# Minibinder edits against bleomycin resistance protein

The target is bleomycin resistance protein from Actinomycetota.

Target sequence: MTVAFTPPVPILRVYDLDAARAFYLDYLGCTLDWEHRTGEQGPRYLQVSRGALVLHLSQHHGDGTPGTTVYVETRGVKDLHAELTAKDHPFLNPGLEHDEIGTCLTLVDPFGNHLRFNQP

Starting binder: MMYIALYYDPEYDLYEIEVTSVKEGQFVDMEVSEEEFNKVKKILEAAKKFVKKDGNIYKMKEDYYKKNGELKNLLEKLAKNSGLILEV

The predicted pose of the binder on its target:
Amino acid sequence: MTVAFTPPVPILRVYDLDAARAFYLDYLGCTLDWEHRTGEQGPRYLQVSRGALVLHLSQHHGDGTPGTTVYVETRGVKDLHAELTAKDHPFLNPGLEHDEIGTCLTLVDPFGNHLRFNQP
Amino acid sequence: MMYIALYYDPEYDLYEIEVTSVKEGQFVDMEVSEEEFNKVKKILEAAKKFVKKDGNIYKMKEDYYKKNGELKNLLEKLAKNSGLILEV
């Protein structure tokens, strides 16, 4: 075998780094792994992660499209919901939804990106 | 919050304006003329009290945008010219 892929890393468009840090680091509990910046005033590009969830957050034009959805198969989605509900933050309070696909928690970030955490 | 991003591609002499409002569910990306691009930029730069800039991205509250008839009307017209609908 000569080609090996790792799980893909979604690139999500972000417009406001303070809002992105508040949502992905403070609220969702991700770690900032690294940050790259094109010049002093140029667009920023970040990798954030929590366990196996790895996301890129990009200010670059052409990266990502607001309104996109990232599906994340999740174990412990009720625990995640409880964790987020216990946090004091200015954003929407997500609810758990149950259907034929599973138990799902959908988050919407400040820029319209959807994270759908589903436990089948 | 509402975000307006102004992008110029010098390789193709291409001007684009992106408008995003999560509160109103609006996401448009439209190609505009240089004249239209500069007119939007001038309005945004003149509104420093209510509009914050980070590189090519301008941030403001939707309430301010709704009250800024010049900017609102211009962006709605530009979206319509691109076959899009912008309602904030």

All structures and outcomes here come from computation, not from laboratory measurement.

## Charged pairs at the target's Arg13 and Asp16

The binder's Glu18, on strand 2, forms a salt bridge with target Arg13 and a hydrogen bond with target His61. What does Glu18Arg do?

Prediction: The modelled interaction gets much weaker, and the starting binder remains the working design. The mutant cannot be placed reliably on the target. Trading a salt bridge for a bulky cation near Arg13 is a plausible cause.

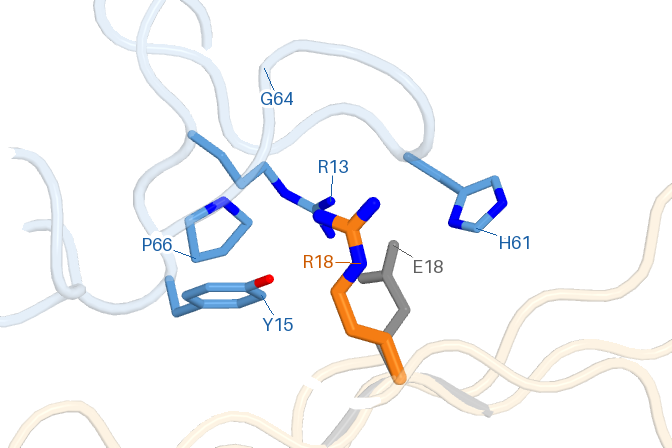
Glu18Arg laid onto the earlier pose, with the old side chain gray, the new one orange, and target residues including Arg13 and His61 blue. In every panel, a dashed line is a polar contact in that particular model; a bond that most other predictions lack is treated as absent in the text.

Binder Lys59 lies against target Asp16 and pairs with its charge. How does Lys59Leu fare?

Prediction: The edit is predicted to be neutral and is not kept. Leucine still touches Asp16, while binder Lys52 forms salt bridges with target Asp16 and Asp18, perhaps making up for the lost pair.

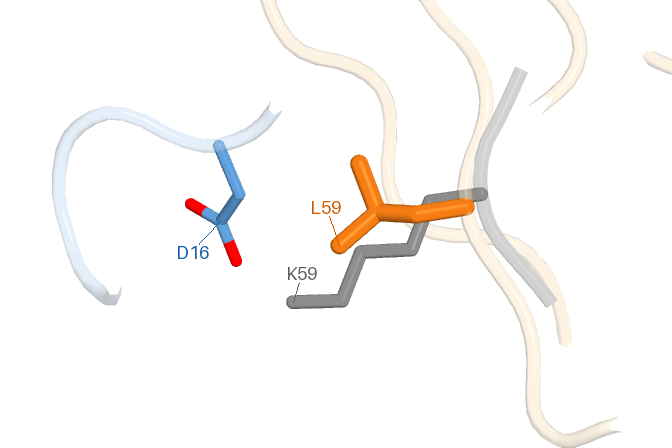
Lys59Leu beside target Asp16.

What if Lys59Tyr replaces the same salt-bridging lysine with a ring?

Prediction: Expected binding is about the same, so lysine stays. Tyrosine also rests on target Asp16, and binder Tyr7 and Asp29 gain hydrogen bonds elsewhere. The charge at position 59 appears dispensable.

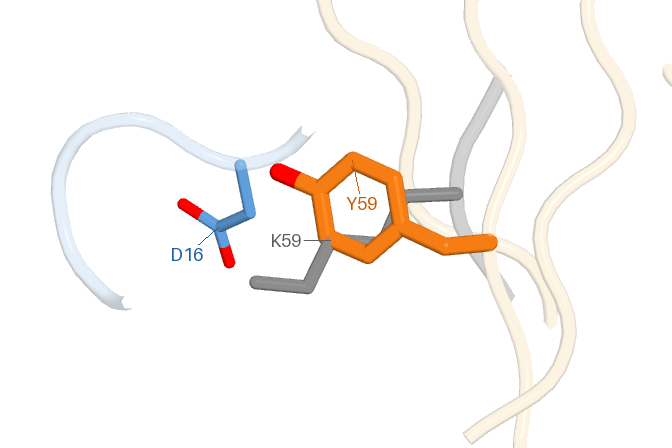
Lys59Tyr beside target Asp16.

## The strands facing the target's His61 and Tyr15

Binder Tyr7, on strand 1, leans on target His61, while Glu18 bonds to both that histidine and target Arg13. What follows from Tyr7Asn/Glu18Tyr?

Prediction: This mutant is expected to be a far weaker binder and is dropped. No dependable pose emerges. Losing the ring contact, the salt bridge or both could be responsible.

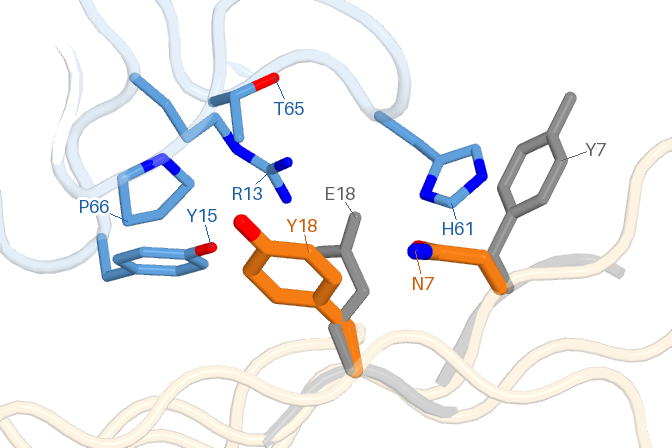
Tyr7Asn/Glu18Tyr superimposed on the earlier pose, near target Arg13, Tyr15 and His61.

What happens when Tyr7Glu alone replaces the ring against target His61 with an acid?

Prediction: The modelled interaction hardly changes, and the edit is left behind. Glu7 still touches His61 and adds a salt bridge to target Arg13, which may offset the loss of aromatic surface.

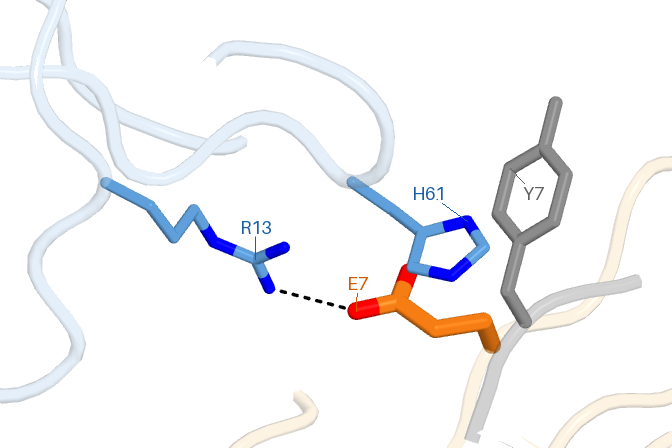
Tyr7Glu with target Arg13 and His61.

Binder Tyr3, on strand 1, contacts target Tyr15, Asp16 and Phe111, and binder Phe27, on strand 3, covers target Pro66. What is the effect of Tyr3Phe/Phe27Gln?

Prediction: The predicted effect is negative, and neither edit is kept. The mutant's placement is uncertain, so contacts cannot show whether the missing hydroxyl at 3 or the missing ring at 27 matters more.

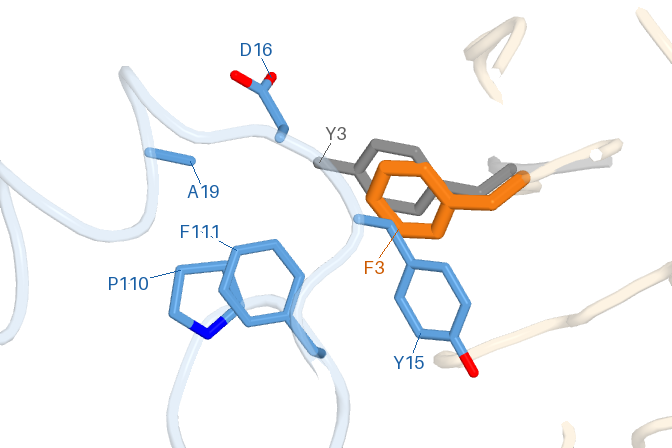
Tyr3Phe near target Tyr15, Asp16 and Phe111.

On strand 2, binder Thr20 touches and hydrogen-bonds to target Tyr15, and Glu18 pairs with target Arg13. How does Glu18Lys/Thr20Val compare?

Prediction: The pair is predicted to be neutral, leaving the working design unchanged. Lys18 sits near the like charge of Arg13, but both new side chains lie against Tyr15, and binder Tyr3 gains a hydrogen bond to target Asp16. These contacts may compensate, so a cation at 18 is not always accompanied by a net loss.

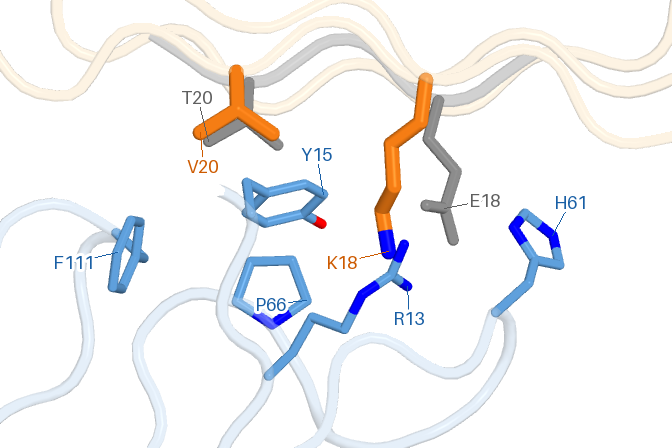
Glu18Lys/Thr20Val with target Arg13, Tyr15 and His61.

Binder Tyr7 has target His61 as its only steady partner. What does Tyr7Trp do?

Prediction: The mutant is predicted to bind much more tightly and becomes the working design. Tryptophan reaches target Pro43 and His60 as well as His61, and binder Asp29 gains a hydrogen bond to His61. The broader ring probably covers surface that tyrosine leaves open.

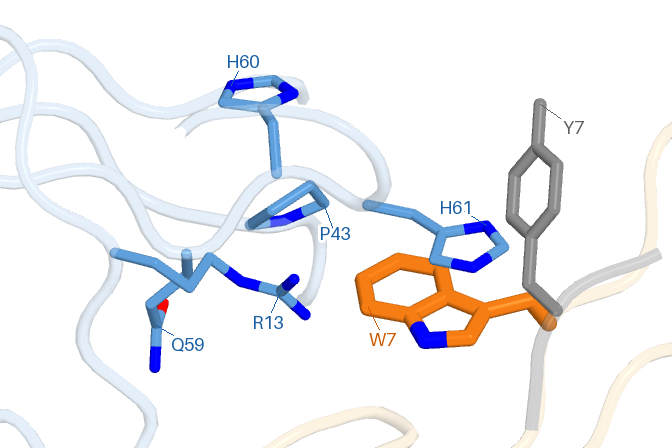
Tyr7Trp among target Pro43, His60 and His61.

Binder Glu16, on strand 2, touches and hydrogen-bonds to target His61, whereas binder Ile85 sits in a loop without lasting target contact. What comes of Glu16Phe/Ile85Val?

Prediction: The modelled interaction gets stronger, and both edits are carried forward. Phe16 lies against His61, Val85 stays out of contact, and binder Asp54 loses its hydrogen bond to target Gln59. Ring packing is a plausible contributor, though this mutant does not separate the two edits.

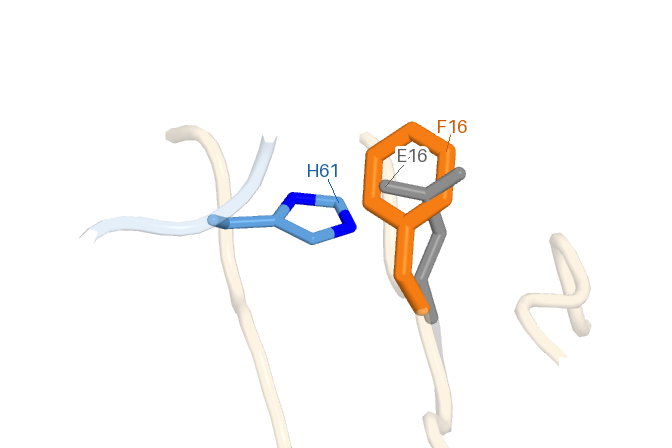
Glu16Phe beside target His61.

With binder Phe16 now resting on target His61, what does Phe16His do?

Prediction: The edit is predicted to be strongly deleterious, so phenylalanine stays. Histidine still touches His61; binder Asp54 regains its bond to target Gln59, and binder Val22 loses target Gly112. These shifts hardly explain so large an effect, but the site may prefer a larger, less polar ring.

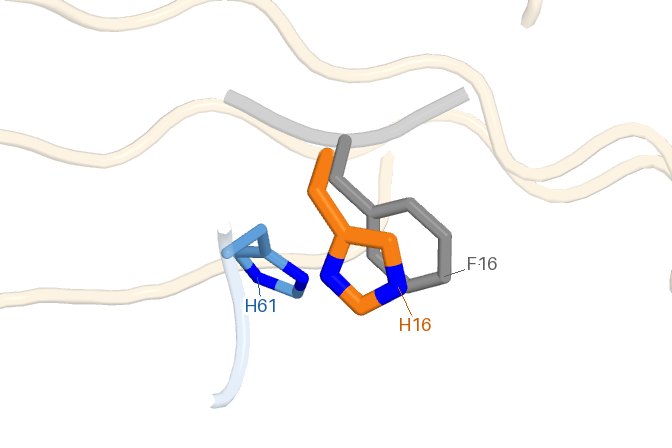
Phe16His beside target His61.

Thr20Leu removes the binder hydroxyl that hydrogen-bonds to target Tyr15. How does the design respond?

Prediction: It is expected to be a stronger binder, and Leu20 joins the working design. Leucine contacts target Tyr15, Pro66 and Phe111, while binder Glu18 now hydrogen-bonds to Tyr15 and binder Phe27 reaches target Thr65. Filling this hydrophobic patch seems to outweigh a lost salt bridge between binder Asp54 and target Arg44.

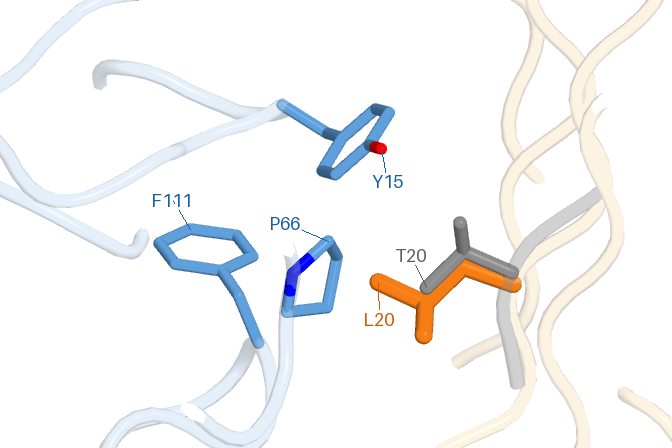
Thr20Leu among target Tyr15, Pro66 and Phe111.

Binder Phe16 touches target His61, and binder Glu18 now engages target Arg13, Tyr15 and His61. What about Phe16Arg/Glu18Lys?

Prediction: The mutant is predicted to bind far more weakly and is set aside. Its position on the target is unresolved. Losing both ring and salt bridge while adding positive charge near Arg13 is probably too costly, although neither edit can be blamed alone.

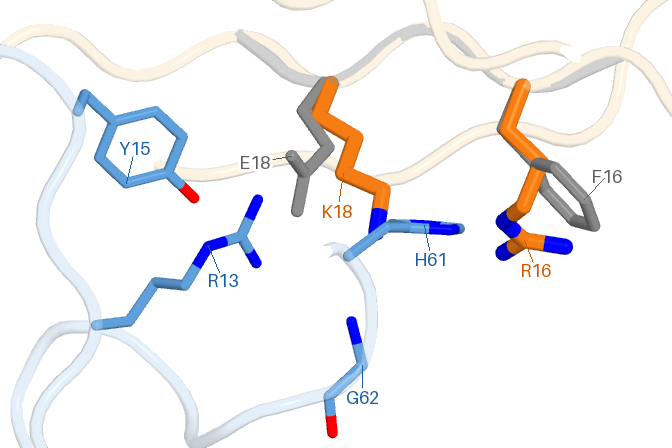
Phe16Arg/Glu18Lys overlaid on the earlier pose, near target Arg13, Tyr15 and His61.

Binder Trp7 now spans target Pro43, Gln59, His60 and His61. What happens when Trp7Tyr restores the original residue?

Prediction: Modelled binding is essentially unchanged, and tryptophan is retained. Tyrosine touches His61 and hydrogen-bonds to target Arg13 and the backbone of Gln59. These bonds may substitute for the broader packing, suggesting that tryptophan's advantage depends on the surrounding residues.

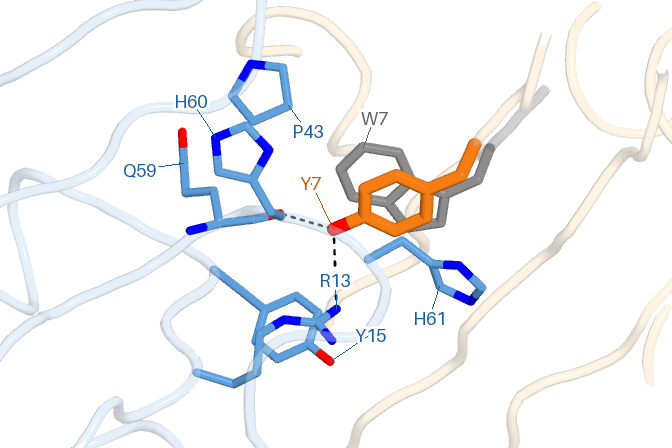
Trp7Tyr with target Arg13, Gln59 and His61.

## The binder's periphery and the target's Pro66 and Phe111 loops

Binder Lys66, on helix 2, has no persistent contact with the target. What does the charge reversal Lys66Glu do?

Prediction: The predicted effect is negligible, and the edit is not adopted. Glutamate finds no steady partner either, which likely explains why charge matters little here.

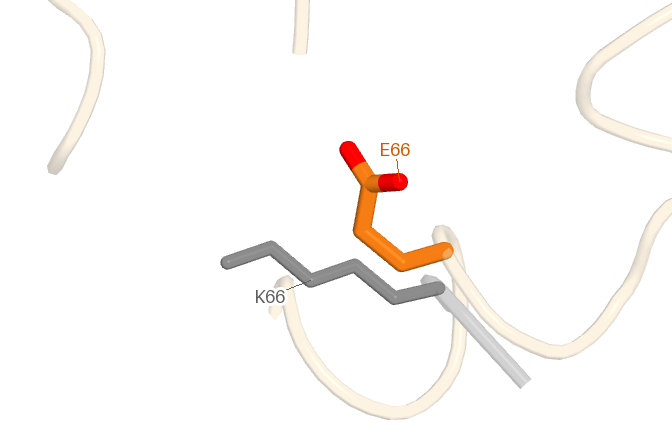
Lys66Glu, with no target residue close enough to draw.

Binder Phe27 covers target Thr65 and Pro66, while binder Leu86 lies in a loop with no regular target partner. How does Phe27Val/Leu86Tyr fare?

Prediction: The modelled interaction gets weaker, and both edits are discarded. Val27 only grazes target Tyr15, Thr65 and Pro66, and Tyr86 stays off the interface. Binder Trp7, Glu18 and Val22 also lose some packing. The smaller side chain at 27 is a plausible cause, though it is not tested alone.

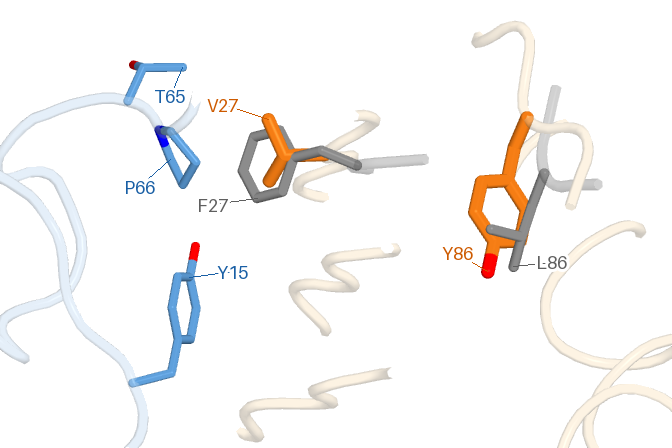
Phe27Val/Leu86Tyr, with target Tyr15, Thr65 and Pro66.

Val22, in a binder loop, sits against target Phe111 and Gly112. What does Val22His do?

Prediction: The edit is predicted to be neutral, so valine stays. Histidine keeps both contacts and also reaches target Val108 and Pro110. The cost of partly burying a polar ring may cancel the added packing.

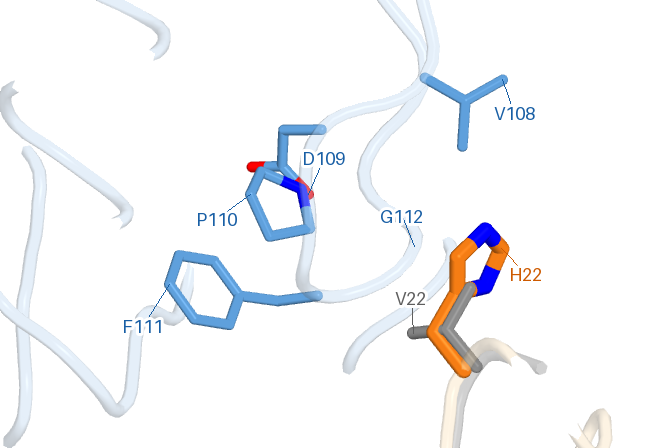
Val22His near target Val108, Pro110, Phe111 and Gly112.

## The whole interface

The best design overall carries Tyr7Trp/Glu16Phe/Thr20Leu/Ile85Val. It is predicted to bind much more tightly than the starting binder, with a confidently modelled interface.

Its sequence: MMYIALWYDPEYDLYFIEVLSVKEGQFVDMEVSEEEFNKVKKILEAAKKFVKKDGNIYKMKEDYYKKNGELKNLLEKLAKNSGLVLEV

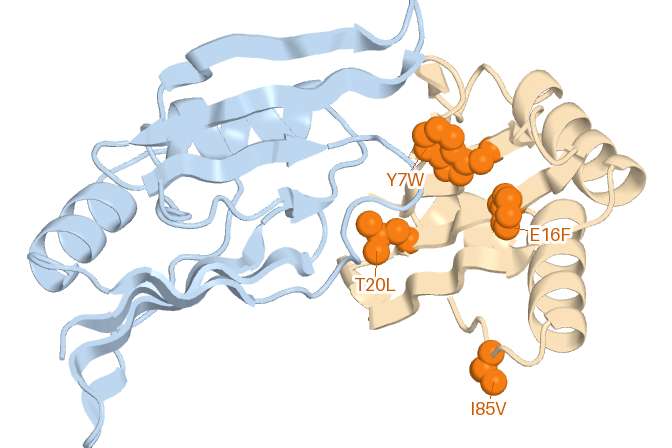
The final complex, with the target pale blue, the binder pale orange, and side chains that differ from the start as orange spheres.

The predictions favor binder strands that lay large, mostly nonpolar side chains over two target patches. Around target His61, they favor phenylalanine at binder position 16 and tryptophan at 7, although tyrosine serves about as well at 7 once the other edits are present. At target Tyr15, Pro66 and Phe111, they favor leucine at binder position 20, flanked by Tyr3 and Phe27; the evidence for those two rings comes only from paired edits. Between the patches, glutamate at 18 is the best-supported partner for target Arg13.

Binder positions 22, 59 and 66 tolerate the edits tried, without predicted gain. The predictions argue against histidine at 16, arginine at 18, cations at both 16 and 18, and combinations that remove the ring at 27 or strip both the ring at 7 and the acid at 18.